Target: AtuA-like ferredoxin-fold domain-containing protein, from Actinomycetota: MRKPLGTIAGARSGDKGGDANLGVWVRTPEQYEWLERTLTVEKLKELLPEAAEVTRYELKNLRALNFVLHGLLGEGVASSTRFDPQAKALGEWVRSREIDIPEALL
Starting antibody, with each chain numbered sequentially from its first residue: VH: EVQLVESGAEVKKPGSSVKVSCMASGGTSSNYAISWVRQAPGQGLEWMGGIDSKYGTTNYAQKFQGRVTITADASTSTVYMELSSLRSEDTAVYYCARELDFIIPGGRIIGLDVWGQGTTVTVSS VL: QSALTQPASLSGSPGQSITISCSGSSSDVGYIDFISWYQQHPGKAPKLIIYDTSTRMSGVSDRLSGSKSGTTASLTISGLQAEDEADYYCSSSGSDRTLVFGGGTKLTVL

Here is the predicted structure of the unmutated complex.
């Protein structure tokens, strides 16, 4: 079913110099298995085309993924024309993206 | 790609202090959480402490509390570890290493993914 | 003192599987859930190979796997090769953001 990712997932984001960090987590192991399979680096780049270089870290025991979006923020504040220069809203934006979520996980 | 380059080898006398530097270069990020880990000849790894350079927050292993000071200079992307009141058993290779910097609930040091080349400190009389 | 206990040495023949244990005390059960593993060849810095008990770092062979049972975490190396000869350390961190290494295991491939 097409639902916002935030229906089952929490997310938090912030800056690290010119990079953005994005954490995404779910409540159950079954939701995590789906999340790990579905929210690939490729899928994240579809949702956020400006993220050219992304590293994903998997934390199964915390049912979480952490993404580093390399260079997303440019040279940091020097290129402050970006809407969200410290990536503070990125987590909520990702949660608002609609995605096909299996009914069993809702 | 991030690299950590440490300062050169040191020879010190007992009772003195040593200050080892660790400079981050490469990549697009200059703000790192850095741990210091030492290894005496033929021995295992020993975590000494770390610093989150963005917030200046330090944390030290109990064994080194009171003797170790970790500081950061953001303008040069350099972290320093100073060990005081040196003894012969402080002879070791001193590594700096980048902590995996995750933004998720339940935060802890997940791993040390990038390591400096190590700095040999010899303490002899 | 180390809160994480490893055997001091192990050996195996090429092609065999070996398992390196990392045991916490009963008070360290939460630490065992979040074990990392490091490989160190002579004269080199340690290399993170596995984090979060079982997750391999990029570029690490699938012959290396991590697992946990009770208060013991394990690193298993299958299809043992000469390049696997190294020192191996387990490591964990608590919510107090301190980090502990196991005593290390010297693996010899005979």
């Amino acid at each position: 079913m097409r639902k916002p990712l935030g229906t089952i997932a929490g997310a938090r984001s912030g800056d690290k110099g010119g990079d953005a960090n994005l954490g995404v987590w779910v409540r159950t192991p079954e939701q995590y298995e789906w999340l790990e399979r579905t929210l690939t680096v490729e899928k994240l780049k579809e949702l956020l085309p400006e993220a050219a270089e992304v590293t994903r870290y998997e934390l199964k025991n915390l049912r979480a993924l952490n993404f580093v979006l390399h260079g997303l923020l440019g040279e940091g504040v020097a290129s402050s024309t970006r809407f969200d220069p410290q990536a503070k809203a990125l987590g909520e934006w990702v949660r608002s993206r609609e995605i096909d979520i299996p009914e069993a996980l809702l | 790609e991030v690299q950590l380059v440490e300062s050169g080898a040191e020879v010190k006398k007992p009772g003195s202090s040593v200050k080892v530097s660790c400079m981050a270069s490469g990549g697009t990020s200059s703000n790192y959480a850095i741990s210091w880990v030492r290894q005496a000849p033929g021995q295992g790894l020993e975590w000494m402490g770390g610093i989150d350079s963005k917030y200046g927050t330090t944390n030290y292993a109990q064994k080194f509390q009171g003797r170790v000071t970790i500081t950061a200079d953001a303008s040069t992307s350099t972290v320093y570890m100073e060990l005081s009141s040196l003894r012969s058993e402080d002879t070791a290779v001193y590594y700096c290493a980048r902590e995996l910097d995750f933004i998720i609930p339940g935060g802890r040091i997940i791993g040390l993914d990038v390591w400096g080349q190590g700095t040999t400190v010899t303490v002899s009389s | 003192q180390s809160a994480l206990t490893q055997p001091a040495s192990l050996s195996g023949s090429p092609g065999q599987s070996i398992t390196i244990s990392c045991s916490g005390s009963s008070s360290d059960v939460g630490y065992i859930d979040f074990i990392s593993w490091y490989q160190q060849h002579p004269g080199k810095a340690p290399k993170l190979i596995i984090y979060d008990t079982s997750t391999r770092m990029s570029g690490v062979s699938d012959r290396l796997s991590g697992s946990k049972s009770g208060t013991t975490a394990s690193l298993t190396i299958s299809g043992l090769q000469a390049e696997d000869e190294a020192d191996y350390y387990c490591s964990s961190s608590g919510s107090d953001r301190t980090l502990v290494f196991g005593g290390g295991t010297k693996l010899t491939v005979l």

Nothing here was tested at the bench: the structures and every effect on binding are a model's predictions.

Predicted affinity for the heavy-chain S29V, F102Y and I103N variant went down sharply. S29, in CDR-H1, had only grazed the target's K16, G17 and D19. In CDR-H3, F102 lay against Y57, L59 and N66, while I103 covered R12, S13, N21 and L22 and its backbone hydrogen-bonded to N66. The model could not place the variant reliably, so its new contacts are unknown. Polar groups added at two largely greasy positions may have hurt, but the three mutations cannot be separated. The starting antibody remained the best design so far.

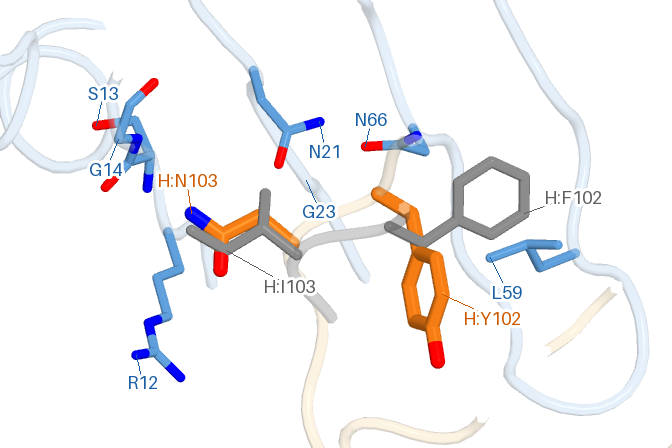
Heavy-chain F102Y and I103N, with old side chains gray, new ones orange and target residues, including R12, N21, L59 and N66, blue. Dashes in these pictures mark polar contacts in a single prediction; only those that persist from model to model count as bonds in the text.

Following heavy-chain A33F and F102Y with light-chain D52L, the binder–target complex showed strongly impaired binding in the model. A33, in CDR-H1, had no steady contact with the target. Light-chain D52, in CDR-L2, touched L59 and N61, and its side chain hydrogen-bonded to the backbone of K60 and N61. Leucine cannot make those side-chain hydrogen bonds, which may have contributed, but F102Y was present again and no reliable placement emerged. The candidate was dropped.

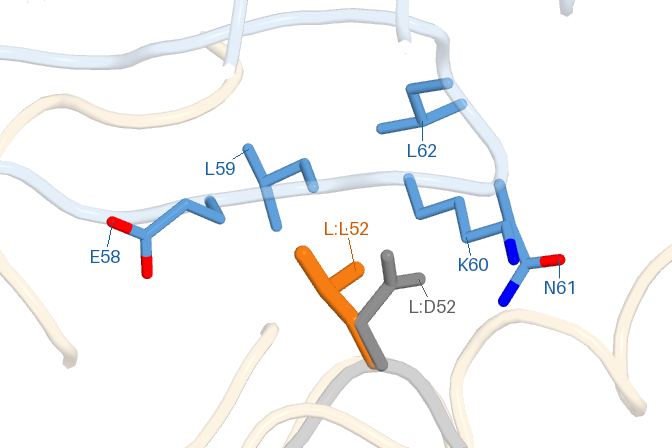
Light-chain D52L laid onto the earlier design's pose, near target residues L59, K60, N61 and L62.

With heavy-chain I109L applied, binding to the target was presumably much reduced. I109 sits in CDR-H3 but made no steady contact with the target, and the variant could not be placed with confidence. The contacts therefore do not explain why exchanging one greasy side chain for another of the same size should cost so much. The starting antibody was kept.

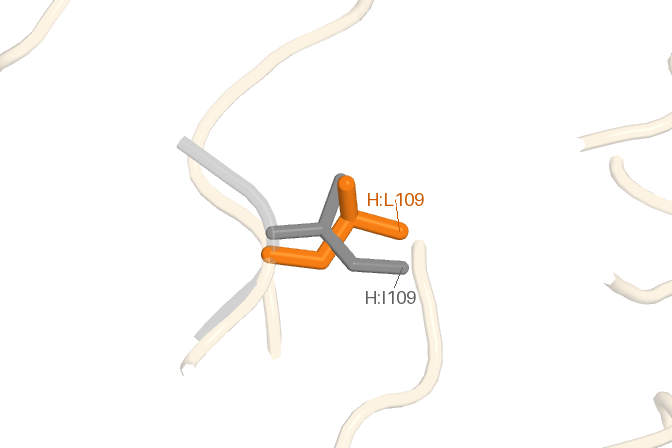
Heavy-chain I109L laid onto the earlier design's pose, with no target residue close enough to be drawn.

The predicted effect of heavy-chain F102Y on binding was strongly negative. This mutation, already seen in two combinations, now stood alone. F102 had rested on the target's Y57, L59 and N66; tyrosine keeps the aromatic ring but adds a hydroxyl. That polar group may be poorly suited to a largely greasy spot, although the variant's uncertain placement leaves the point unproven. F102 stayed in the best design so far.

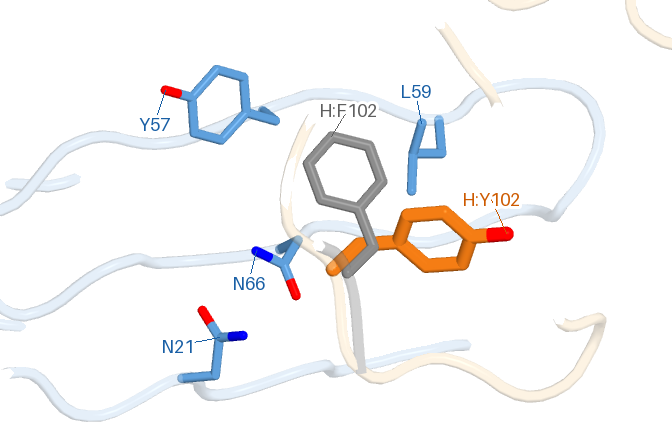
Heavy-chain F102Y, near target residues N21, Y57, L59 and N66.

Predicted affinity for the light-chain T53V variant went up. T53, in CDR-L2, had hydrogen-bonded to the target's N61. Valine, almost the same size, gave up that bond and lay against N61 instead. A greasier side chain may be less costly to bury here than threonine's hydroxyl. The candidate became the best design so far, and V53 was carried forward.

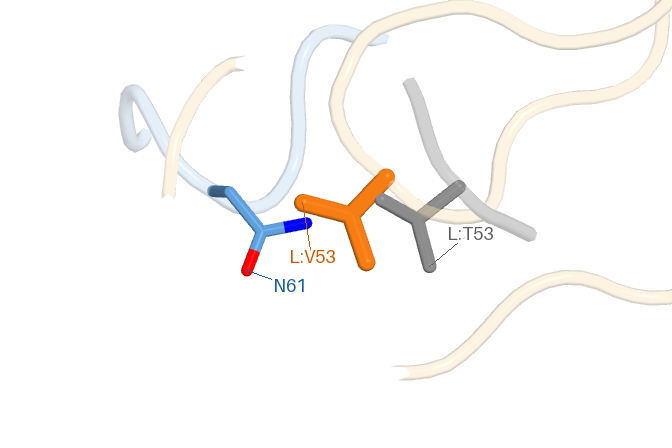
Light-chain T53V, near target residue N61.

Following heavy-chain P105R and light-chain T55R, the complex showed strongly impaired binding in the model. P105, in CDR-H3, had rested on the target's W25; R105 held no steady contact. T55, in CDR-L2, had only brushed E58, whereas R55 reached W25. The whole binder also settled in a different pose. Losing proline's greasy contact with W25 may have mattered, but the two mutations were not tested apart. Neither was kept.

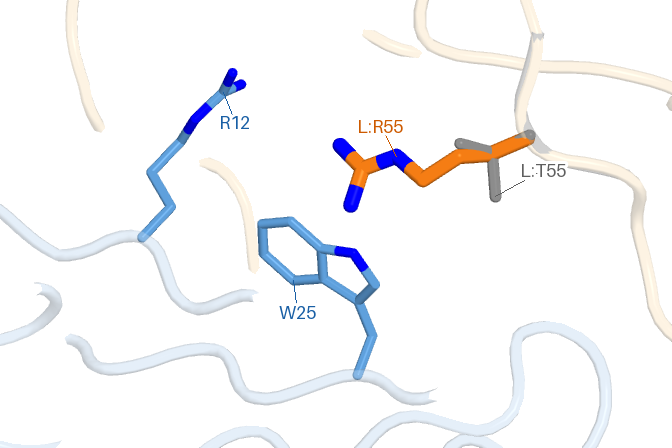
Light-chain T55R, with the old binder laid onto the new pose, near target residues R12 and W25.

With heavy-chain I103W applied, binding to the target was presumably much reduced. Yet W103 kept the contacts of I103 with R12, S13 and N21, added one with G14, and preserved the backbone hydrogen bond to N66. The contact list does not account for the loss; tryptophan's bulk may carry a cost that it does not show. I103 was retained.

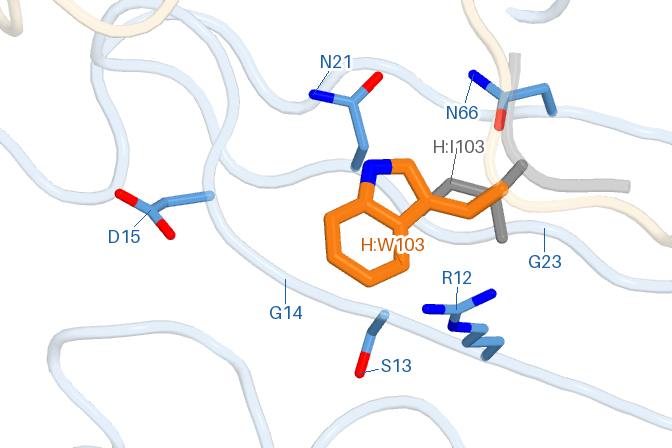
Heavy-chain I103W, near target residues R12, S13, G14, N21 and N66.

The predicted effect of heavy-chain F102M with light-chain D33E on binding was strongly negative. F102 still covered Y57, L59 and N66, while D33, in CDR-L1, made only slight contact with N61. Methionine is greasy but lacks phenylalanine's aromatic ring, a possible reason for the drop. D33E may have contributed too, and the variant had no dependable placement. The best design so far did not change.

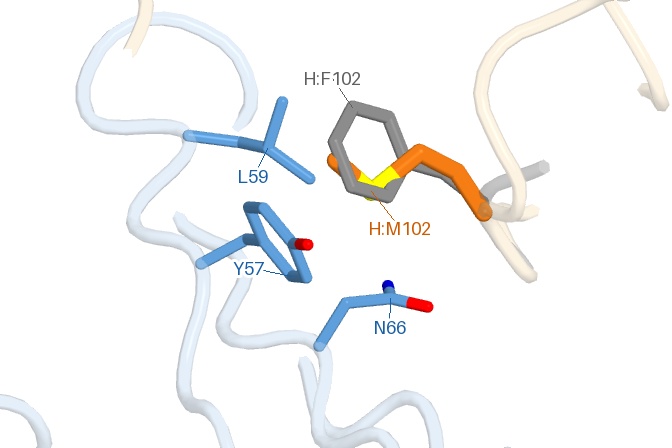
Heavy-chain F102M, near target residues Y57, L59 and N66.

Predicted affinity for the heavy-chain S29Y and G111L variant went up. In CDR-H1, S29 had grazed G17; Y29 lightly met G18, D19 and G71. In CDR-H3, neither G111 nor L111 steadily touched the target. The pose shifted, bringing A33 against K16 and K54 against G17, and giving Y55 a hydrogen bond to D15. Tyrosine's larger surface may have favored this arrangement, but the pair shares the credit. Both mutations were carried forward in the new best design so far.

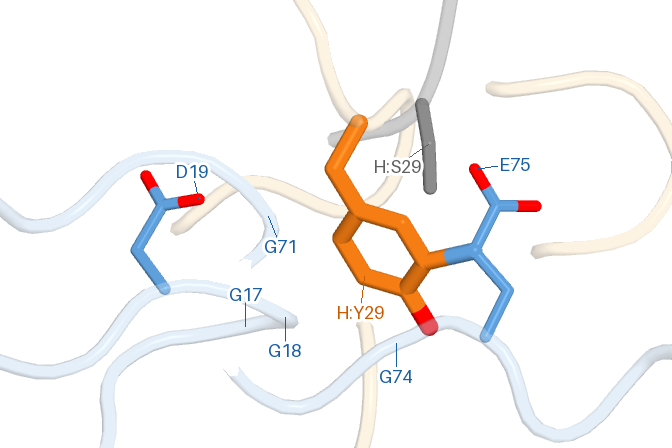
Heavy-chain S29Y, with the old binder laid onto the new pose, near target residues G17, G18, D19 and G71.

Following heavy-chain R108S and light-chain R97G, the complex showed essentially unchanged binding in the model. R108, in CDR-H3, had brushed R12, G14 and D15, and S108 touched nothing steadily. R97, in CDR-L3, had placed its positive charge near the target's K16; glycine removed it. Heavy-chain D52 also gained a hydrogen bond to the backbone of G17, and E99 a contact with K16. Relief from like-charge repulsion may have offset the contacts lost at R108. With no advantage, neither mutation was adopted.

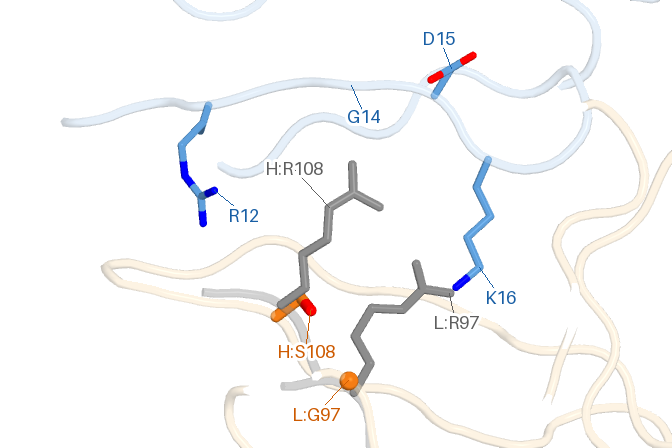
Heavy-chain R108S and light-chain R97G, near target residues R12, G14, D15 and K16.

With heavy-chain F102W, P105Q and G107Y applied, binding to the target was presumably much reduced. W102 kept contact with Y57 and N66, reached N21 and V68, and hydrogen-bonded to N21, but left L59. Q105 stayed on W25 and added L62, while Y107 touched L62 in place of the backbone hydrogen bond from G107 to R12. Nearby, D101 lost its backbone hydrogen bond to N21, and I103 its contacts with S13 and N21. The larger side chains may have disturbed the loop, though no single mutation can be blamed. All three were rejected.

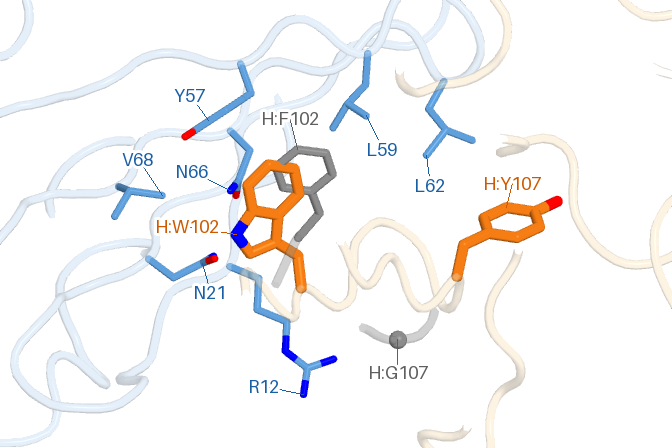
Heavy-chain F102W and G107Y, near target residues R12, N21, Y57, L59, L62 and N66.

The predicted effect of heavy-chain G106R and G107E on binding was strongly negative. These CDR-H3 glycines lie by the target's R12: G106 touched it lightly, and G107 gave it a backbone hydrogen bond. Neither replacement kept a steady contact. Farther away, A33 left K16, K54 left G17, and Y55 lost its bond to D15, despite new greasy contacts from I103 and I104. Glycine's flexibility may be needed here. Both glycines stayed.

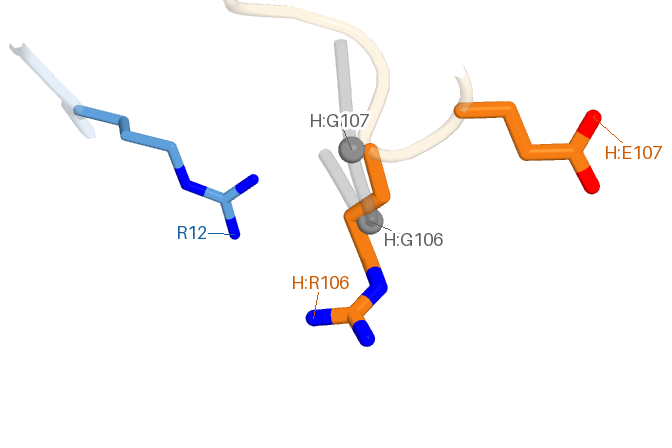
Heavy-chain G106R and G107E, near target residue R12.

Predicted affinity for the heavy-chain D52N and L100V variant went down. D52, in CDR-H2, had lightly touched K16 and G17; N52 met only G17. L100, in CDR-H3, had rested firmly on Y57, while V100 made just light contact with K16 and Y57. Valine's shorter side chain and asparagine's missing negative charge are both plausible reasons, and the pair leaves them unresolved. The best design so far stood.

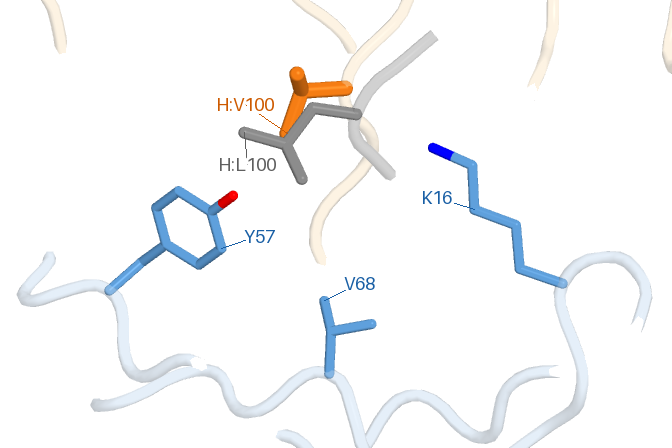
Heavy-chain L100V, near target residues K16, Y57 and V68.

Following heavy-chain N31K, the complex showed essentially unchanged binding in the model. N31, in CDR-H1, had lightly touched G17 and G18; K31 lightly touched G17, D19 and G71. One set of weak contacts replaced another, which may be why the added positive charge made little difference. N31 was retained.

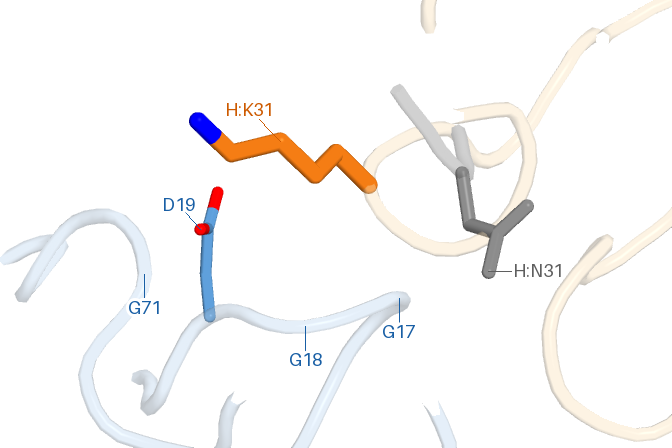
Heavy-chain N31K, near target residues G17, G18, D19 and G71.

With heavy-chain Y55S and R108Y applied, binding to the target was presumably maintained. Y55, in CDR-H2, had lain against D15 and hydrogen-bonded to D15 and Q86; S55 was too short to keep any steady contact. Y108 still brushed R12 but no longer G14 or D15. New hydrogen bonds ran from D52 to the backbone of G17 and from K54 to that of L73, and may have compensated, even with D52 now near the like-charged D15. The pair was not carried forward.

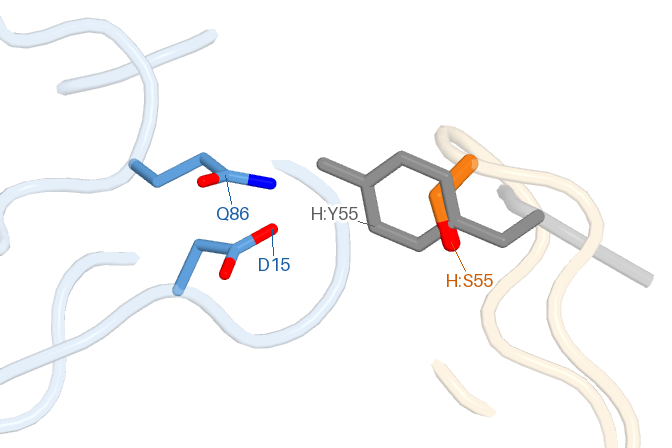
Heavy-chain Y55S, near target residues D15 and Q86.

The predicted effect of heavy-chain N31F, D101M and I103Y on binding was positive. F31 lay against G17, G18 and G74, with a backbone hydrogen bond to G18. M101 gave up D101's salt bridge with K16 but still touched K16, added N21 and kept its backbone hydrogen bond there. Y103 held the contacts of I103, added G14 and preserved the backbone bond to N66. D52 and E99 gained contacts with G17 and K16, while I104 and G107 lost backbone hydrogen bonds to R12. The broader aromatic contact may have helped, but the credit belongs to the trio. All three were carried forward.

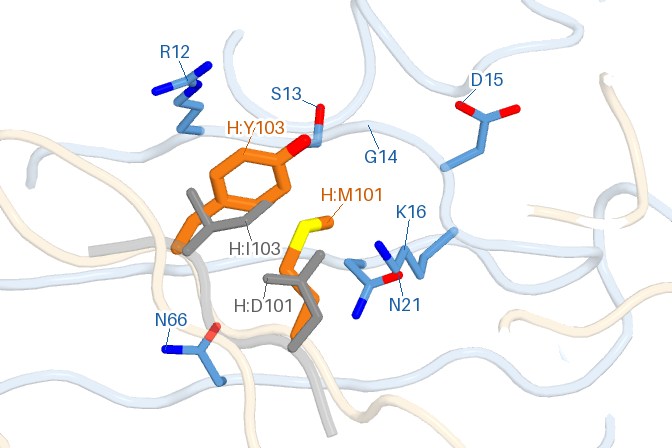
Heavy-chain D101M and I103Y, near target residues R12, G14, K16, N21 and N66.

This candidate was the overall best, with a large predicted improvement over the starting antibody. It combines light-chain V53 with heavy-chain Y29, F31, M101, Y103 and L111.

Final antibody: VH: EVQLVESGAEVKKPGSSVKVSCMASGGTYSFYAISWVRQAPGQGLEWMGGIDSKYGTTNYAQKFQGRVTITADASTSTVYMELSSLRSEDTAVYYCARELMFYIPGGRIILLDVWGQGTTVTVSS VL: QSALTQPASLSGSPGQSITISCSGSSSDVGYIDFISWYQQHPGKAPKLIIYDVSTRMSGVSDRLSGSKSGTTASLTISGLQAEDEADYYCSSSGSDRTLVFGGGTKLTVL

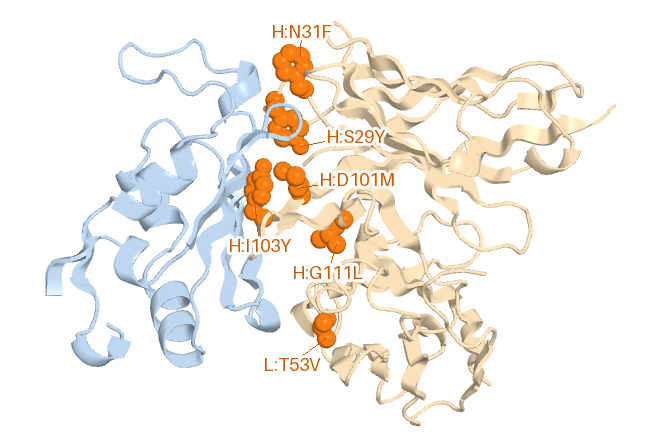
The whole final complex, with the target pale blue, the binder pale orange and the side chains that differ from the start as orange spheres.

For this target, the predictions favor a heavy-chain CDR-H3 centered on F102, set against Y57, L59 and N66. Tyrosine alone was costly there, and methionine and tryptophan failed in combinations. At 103, tyrosine worked within a successful trio, tryptophan alone did not, and asparagine appeared only in a failed trio. Greasy L100 and P105 look worth keeping against Y57 and W25, though neither was tested alone. So do the glycines at 106 and 107, and I109, whose role the contacts leave unexplained.

Around the target's glycine-rich G17–G18 stretch, the predictions favor aromatic CDR-H1 side chains at 29 and 31, though both arrived with other mutations. Acidic E99 suits the positive K16, and K54 suits the negative D15; position 101 can apparently be greasy if its backbone still bonds to N21. On the light chain, valine at 53 is the clearest gain, while D52 offers hydrogen bonds to K60 and N61 that seem prudent to preserve. Best avoided are a polar group added to F102, bulk at the CDR-H3 glycines, and trust in contact counts alone: I103W kept its contacts and still fared badly.